A nanobody against a bacterial HTH-like domain-containing protein

Starting nanobody (VHH): EVQLVESGGGVVQPGGSLRLSCVASRIISDLDLMAWYRQTPGNQRDWLATIFENDSKTYADSVKGRFTVSRDNAKNTVYLQMNSLRPEDTALYYCRDFSYDYWGQGTLVTVSS

Target, an HTH-like domain-containing protein from bacteria, or possibly one domain of it: MINAKTLQAIRTAIDSAPRNAYVAELHLQIVKYANELQPLSGKAFCEALGISQAYGTEFTKMLKIAPRLRLAGMDQTRI

Co-folded model of the target and the binder:
């Protein structure tokens, strides 16, 4: 089960990003919510957000790096 | 547990309109992240539209401007208003609940002259 408010927050954050920081913001949002996003495939993530399927690969990559960032001390509430 | 039932499909001429309905068995939170898809024989399901809890909406380029997704929480229903229908819109149409990853059974839309 996926929290719809989480996906809504991600959509809002990427829509609010500066013109040349859209992909950076998308990556940060995936890392921020990685634990909650685990059930989604990259395809389903892109469909839920209404973004290009090309970002499905980026979704998978960010899910893979997020645990290592947390072990290194990243605080998801501050990003 | 959520059950999704689509309805409103049928035969329509090119340029015509149809409104599809997707009724969910649970109220409010089960409609908070919903999408419409369609499928032609031999192909994967194509995403068409997503509606968020805050009523923001996103559409595939192929249907933008012609299709409108909406929600009526009082009726526990999501709609797909399809205008300016074309023969290539002929497909089986499904709704999806992303929160539970549930799908409906589909409703058939045929656009032919």
């Amino acid at each position: 089960m996926i929290n719809a408010k989480t996906l809504q927050a991600i959509r809002t954050a990427i829509d609010s990003a500066p013109r040349n920081a859209y992909v950076a913001e998308l990556h940060l949002q995936i890392v921020k919510y990685a634990n909650e996003l685990q059930p989604l495939s990259g395809k389903a993530f892109c469909e839920a957000l209404g973004i290009s399927q090309a970002y499905g690969t980026e979704f998978t990559k960010m899910l893979k790096i997020a645990p290592r960032l947390r072990l290194a001390g990243m605080d998801q509430t501050r990003i | 547990e959520v059950q999704l039932v689509e309805s409103g499909g049928g035969v329509v001429q090119p340029g015509g309109s149809l409104r599809l309905s997707c009724v969910a068995s649970r109220i409010i939170s089960d409609l908070d992240l919903m999408a419409w898809y369609r499928q032609t024989p031999g192909n994967q399901r194509d995403w068409l539209a997503t509606i968020f809890e805050n009523d923001s909406k996103t559409y595939a380029d192929s249907v933008k401007g012609r299709f409108t997704v909406s929600r009526d929480n009082a009726k526990n229903t999501v709609y797909l208003q399809m205008n300016s229908l074309r023969p290539e819109d002929t497909a089986l149409y499904y709704c999806r609940d992303f929160s539970y990853d549930y799908w409906g059974q589909g409703t058939l839309v045929t656009v032919s002259s």

Residues were numbered sequentially along each chain, not by an antibody numbering scheme. All structures were computed, and every effect on binding was estimated from those models rather than measured.

The starting design sat across the target's N-terminal region and the helical stretch around target E47. Nanobody framework residue Y37 hydrogen-bonded to E47, R96 of CDR3 formed a salt bridge with it, and W47 (framework) and T50 (CDR2) hydrogen-bonded to its backbone. Nanobody F98 lay alongside, against target A44, E47 and A48.

On the target's first helix, D32 and L33 of CDR1 met A4 and L7. From CDR2, F52 bridged target Q8, R11 and L49, E53 paired with K5, and N54 made a backbone hydrogen bond to Q8. S99 and Y100 of CDR3 reached the target's first residues, I2 and M1. Each mutation below was made in the nanobody, on the best design so far, and compared with that design.

1. D32→E lengthened an acidic CDR1 side chain that rested against target A4. Predicted binding was essentially unchanged, and the mutation was not kept. E32 met the same alanine and found no new partner. The extra methylene preserved the negative charge, and the added reach apparently had little to offer against a small nonpolar residue.

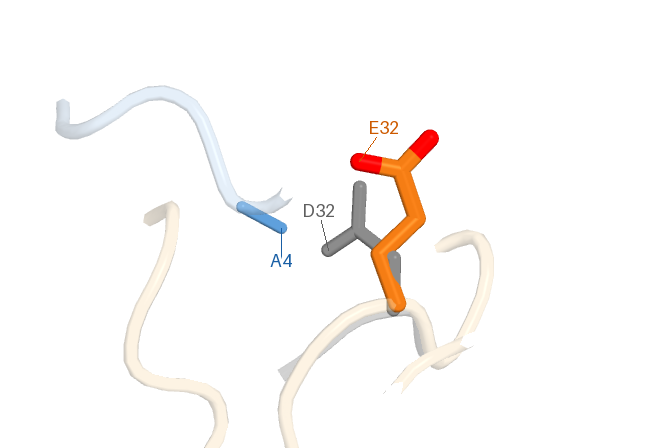
D32→E beside target A4, with the old side chain in gray, the new one in orange and target residues in blue. Dashes in these pictures mark polar contacts in a single prediction; the text counts only contacts that most of the models share.

2. T50→N replaced a CDR2 threonine that hydrogen-bonded to the backbone of target E47 and touched A48. The mutant was predicted to bind about as well as the starting design, which stayed in place. The N50 amide bonded to the backbones of both E47 and A48. Around it, nanobody L33 gained contact with A48 and F52 with L7, but W47 lost its hydrogen bond to E47, F52 left L49, and F98 left A44. These gains and losses plausibly cancelled, so the added hydrogen bond brought no net benefit.

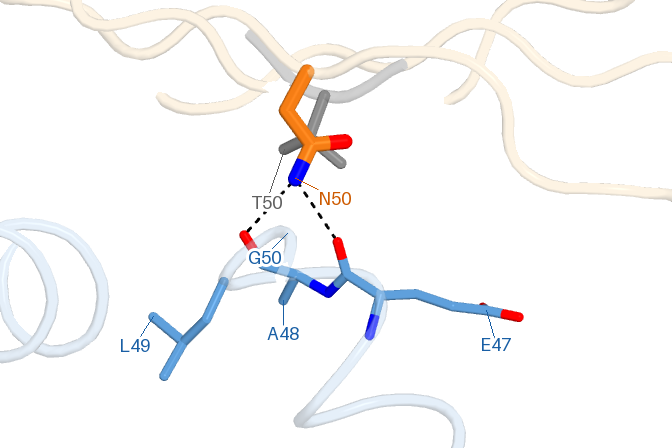
T50→N with target E47, A48, L49 and G50.

3. F98→I put a branched aliphatic side chain in place of the CDR3 ring that covered target A44, E47 and A48. This was predicted to impair binding severely and was dropped. The mutant could not be placed on the target with confidence, so its contacts could not be read. Alanines leave a fairly flat helix surface, which a broad ring may cover better than the shorter isoleucine can. Hydrophobic character alone did not seem to be enough.

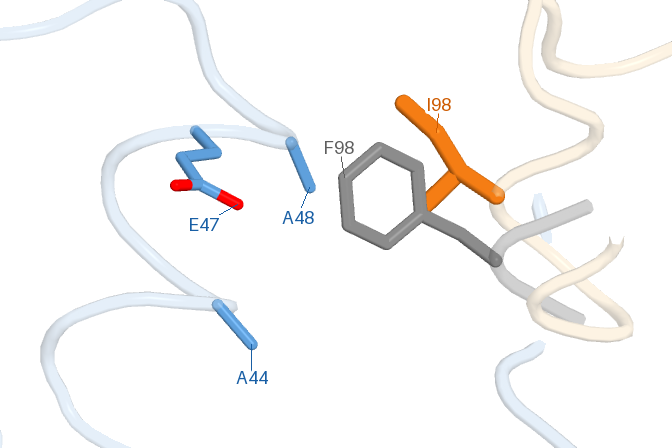
F98→I with target A44, E47 and A48.

4. S99→T added a methyl group to a CDR3 serine that held the backbone of target I2 through both its main chain and its hydroxyl. No appreciable change in binding was predicted, and serine was retained. T99 kept the main-chain hydrogen bond and touched target M1, but the side-chain bond disappeared, as did the contact between nanobody F98 and target A44. A little new packing seemed to offset those losses.

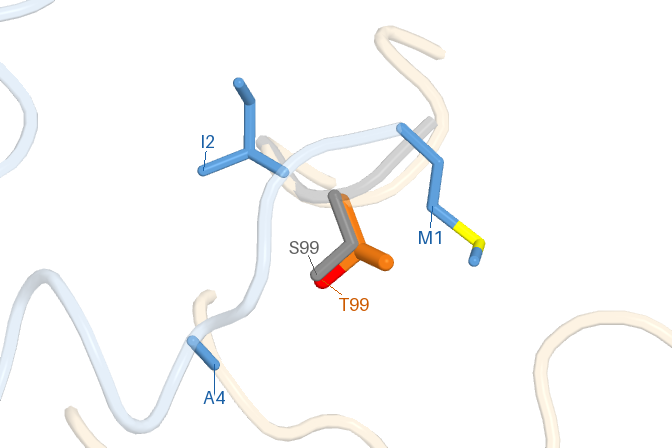
S99→T with target M1, I2 and A4.

5. S99→V removed the hydroxyl from the same serine, which was bonded to the backbone of target I2. The mutation was predicted to improve binding, and this mutant became the best design so far. V99 preserved the main-chain hydrogen bond to I2 and nestled against both M1 and A4. Valine has nearly the shape of threonine, with a methyl in place of the hydroxyl. Since only valine helped, the likely advantage was a fully nonpolar side chain among nonpolar target residues.

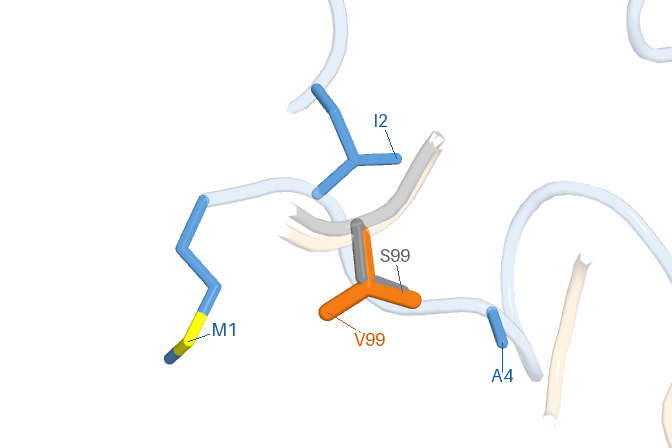
S99→V with target M1, I2 and A4.

6. F52→Y, made with V99 in place, added a hydroxyl to the CDR2 ring lying against target Q8, R11 and L49. Binding was predicted to be impaired, so phenylalanine stayed. Y52 hydrogen-bonded to the backbones of A48 and L49 and touched those residues and R11, but no longer met Q8. The ring may have shifted away from the first helix to accommodate its hydroxyl. Burying a polar group also costs it its bonds to water, which the new bonds may not have repaid.

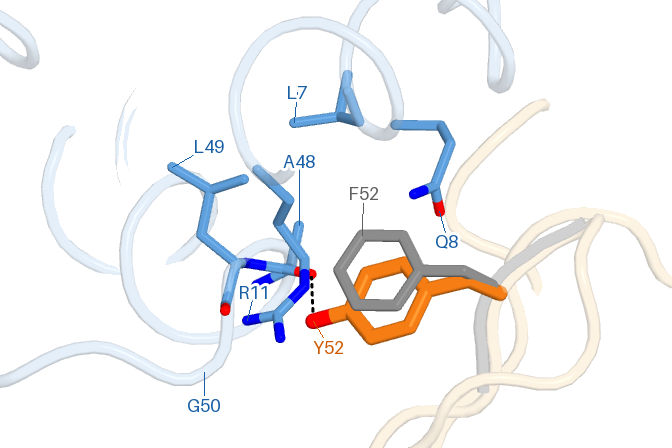
F52→Y with target L7, Q8, R11, A48, L49 and G50.

7. L33→Y introduced a large aromatic residue where a CDR1 leucine met target L7. The prediction was a major impairment of binding, and the mutant was set aside. No reliable bound arrangement emerged from which to read new contacts. Two leucines make a compact hydrophobic pair, and a longer, rigid side chain with a polar tip probably could not fit the same space.

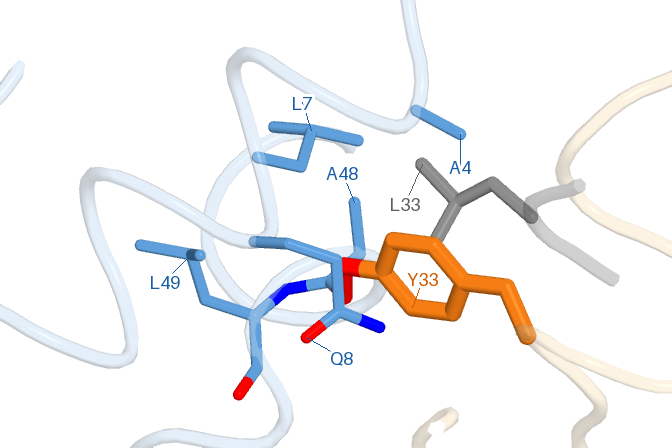
L33→Y with target A4, L7, Q8, A48 and L49.

8. I28→D placed a negative charge at a CDR1 position whose isoleucine had no consistent contact with the target. It made little difference to predicted binding and was not carried forward. D28 also stayed clear of the target, which probably explained why so large a change in chemistry mattered so little.

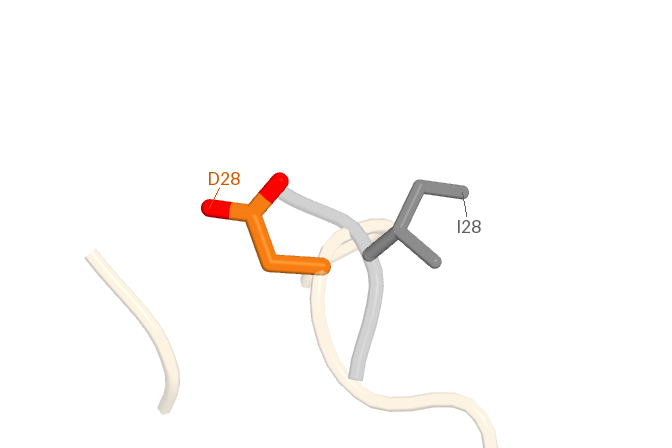
I28→D, with no target residue close enough to be drawn.

9. D32→K reversed the charge of the CDR1 aspartate resting against target A4. It was predicted to improve binding greatly, and K32 joined V99 in the best design so far. The lysine only grazed A4 and formed no salt bridge, so direct contacts did not explain the gain. Because glutamate had behaved like aspartate here, losing the negative charge or gaining a positive one was a plausible cause. These mutants could not separate the two possibilities.

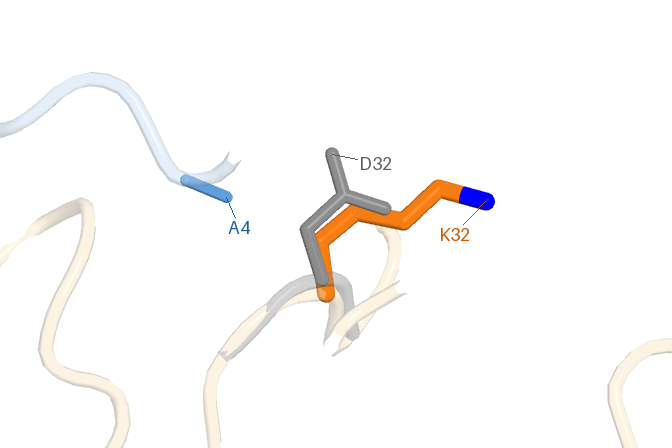
D32→K beside target A4.

10. T58→L exchanged a small polar CDR2 residue, which lay against target G50, for a larger hydrophobic one. Predicted binding was sharply impaired, and threonine was kept. L58 still touched G50 and also reached R11 and L49, so the loss came despite wider contact. Glycine lets a partner approach the backbone closely, and leucine may have crowded that spot or sat poorly beside the charged R11. The contacts alone did not settle the cause.

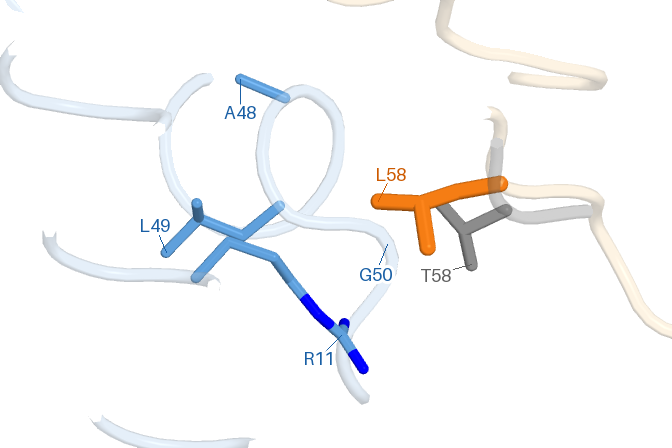
T58→L with target R11, A48, L49 and G50.

11. F98→Y kept the CDR3 ring that lay over target A44, E47 and A48 but gave it a hydroxyl. This mutant was rejected, with a large predicted impairment of binding. Y98 retained contact only with A48, and nanobody R96 lost its salt bridge to target E47. The hydroxyl probably displaced the ring and disturbed the neighbouring charge pair. Together with the isoleucine result, this suggested a site that needed both the shape of phenylalanine and its nonpolar edge.

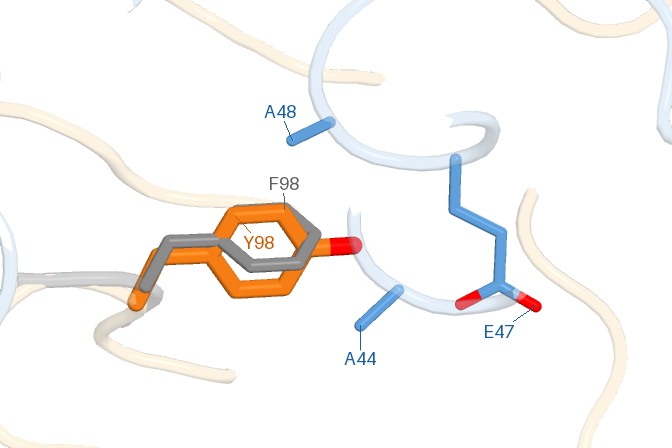
F98→Y with target A44, E47 and A48.

12. E53→D shortened the CDR2 glutamate that lay along target K5 and formed a salt bridge with it. The change was predicted to impair binding strongly and was discarded. D53 lost K5 altogether and merely brushed Q8. The charge was the same, so reach was the likely problem: with one methylene fewer, the carboxylate apparently could not meet the lysine.

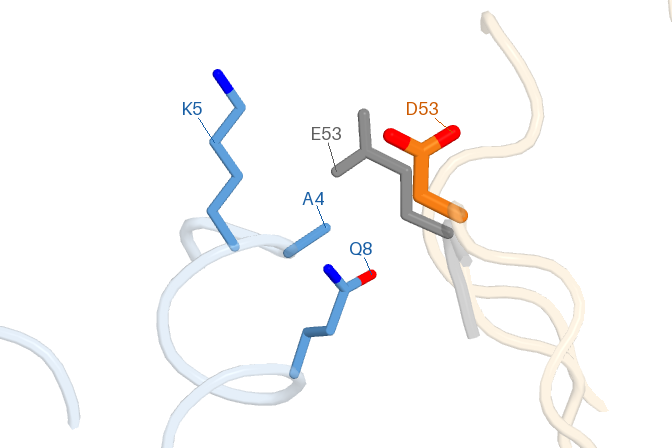
E53→D with target A4, K5 and Q8.

13. L33→Y was tried again, now in the design carrying K32 and V99, where the leucine touched target A4 as well as L7. Once more, binding was predicted to be heavily impaired, and leucine remained. The modelling again gave no dependable placement on the target. A matching result with either aspartate or lysine next door pointed to a poor fit of tyrosine itself.

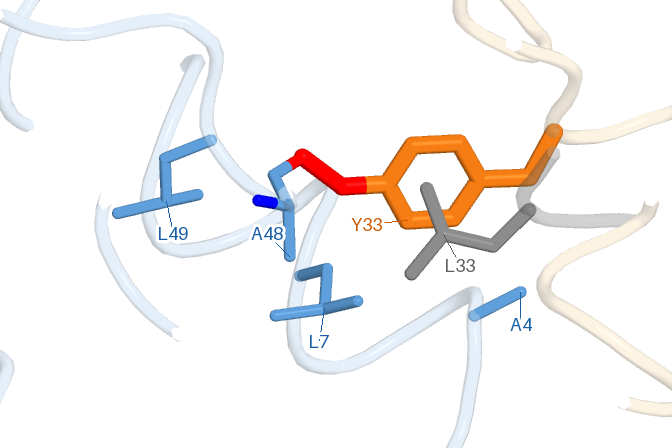
L33→Y with target A4, L7, A48 and L49.

14. S56→R put a long, positively charged side chain on a CDR2 position where serine had no lasting contact with the target. An improvement in binding was predicted, and R56 was added to K32 and V99 in the best design so far. The arginine lay against target R11 and formed a salt bridge with D15, one helical turn further along. The two arginines brought like charges close together, but the bridge and the added packing apparently outweighed that repulsion. Elsewhere, nanobody K32 settled more firmly against A4, while V99 lost contact with M1.

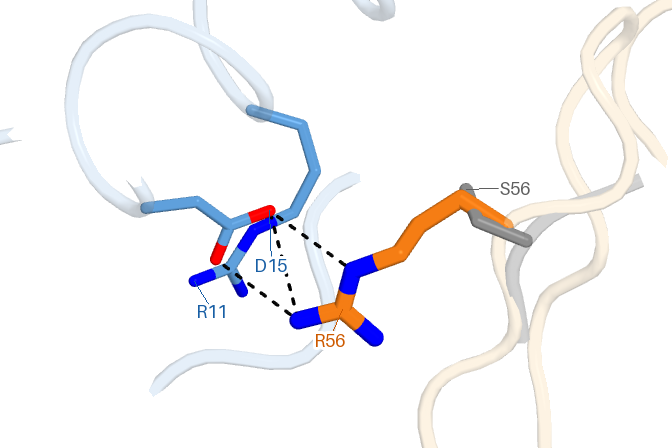
S56→R with target R11 and D15.

15. K32→E returned a negative charge to the CDR1 position where lysine now rested on target A4. This was predicted to impair binding, and lysine was retained. E32 also touched A4, and nanobody V99 regained M1, so lost contacts did not account for the decline. Glutamate and lysine both have long side chains, and the result supported charge as the relevant difference, although no charged partner on the target was evident.

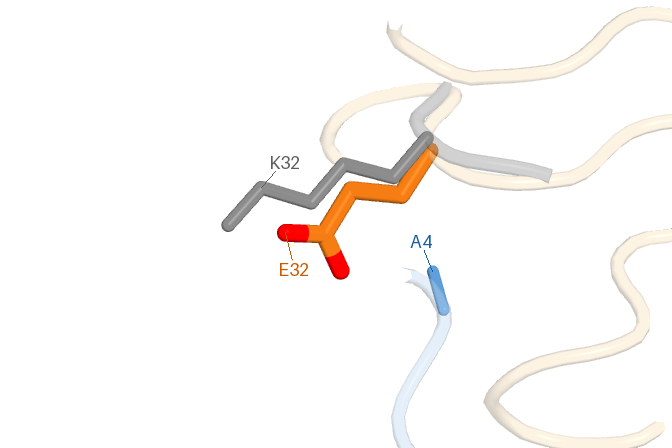
K32→E beside target A4.

16. I28→D was repeated in the design carrying K32, R56 and V99, where this CDR1 isoleucine still had no regular contact with the target. Predicted binding stayed about level, and the mutation was left out. D28 again found no partner, and renewed contact between nanobody V99 and target M1 brought no evident gain. An added acid was tolerated here, unlike at position 32, which suggested that the charge preference was local.

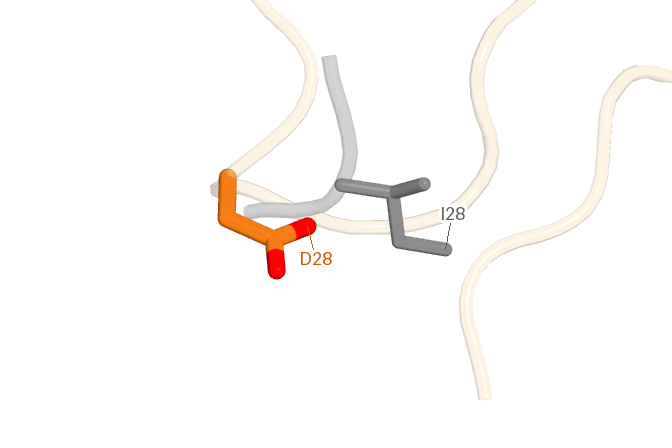
I28→D, with no target residue near enough to be shown.

The best design overall was mutant 14, carrying D32→K, S56→R and S99→V. It was predicted to bind far better than the starting design, and its interface was modelled with confidence.

Final nanobody: EVQLVESGGGVVQPGGSLRLSCVASRIISDLKLMAWYRQTPGNQRDWLATIFENDRKTYADSVKGRFTVSRDNAKNTVYLQMNSLRPEDTALYYCRDFVYDYWGQGTLVTVSS

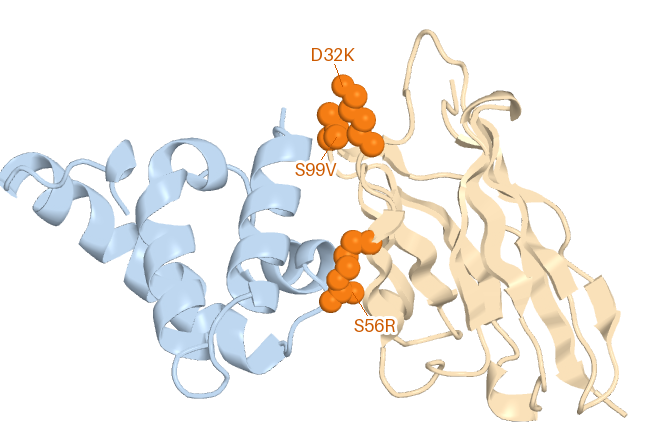
The whole final complex, with the target in pale blue, the nanobody in pale orange and the side chains that differ from the start as orange spheres.

Overall, the predictions favored a nanobody that surrounded target E47 with polar partners and covered the nearby nonpolar surface with closely fitting side chains. Nanobody Y37, W47, T50 and R96 held E47, although only position 50 was varied, and it accepted asparagine as well. The packing called for phenylalanine at 98 over target E47 and A48, phenylalanine at 52 between the first helix and L49, leucine at 33 against L7, and the small threonine at 58 beside G50.

Along the target's N-terminal region, the models preferred a nonpolar valine at 99 with its main-chain bond to I2 intact, a glutamate at 53 long enough to reach K5, an arginine at 56 extending to D15, and lysine at 32 beside A4. They disfavored tyrosine at 33, 52 or 98, isoleucine at 98, leucine at 58, a shorter acid at 53 and either acid at 32. Extra contacts or hydrogen bonds were no guarantee of better predicted binding, particularly where they displaced existing ones.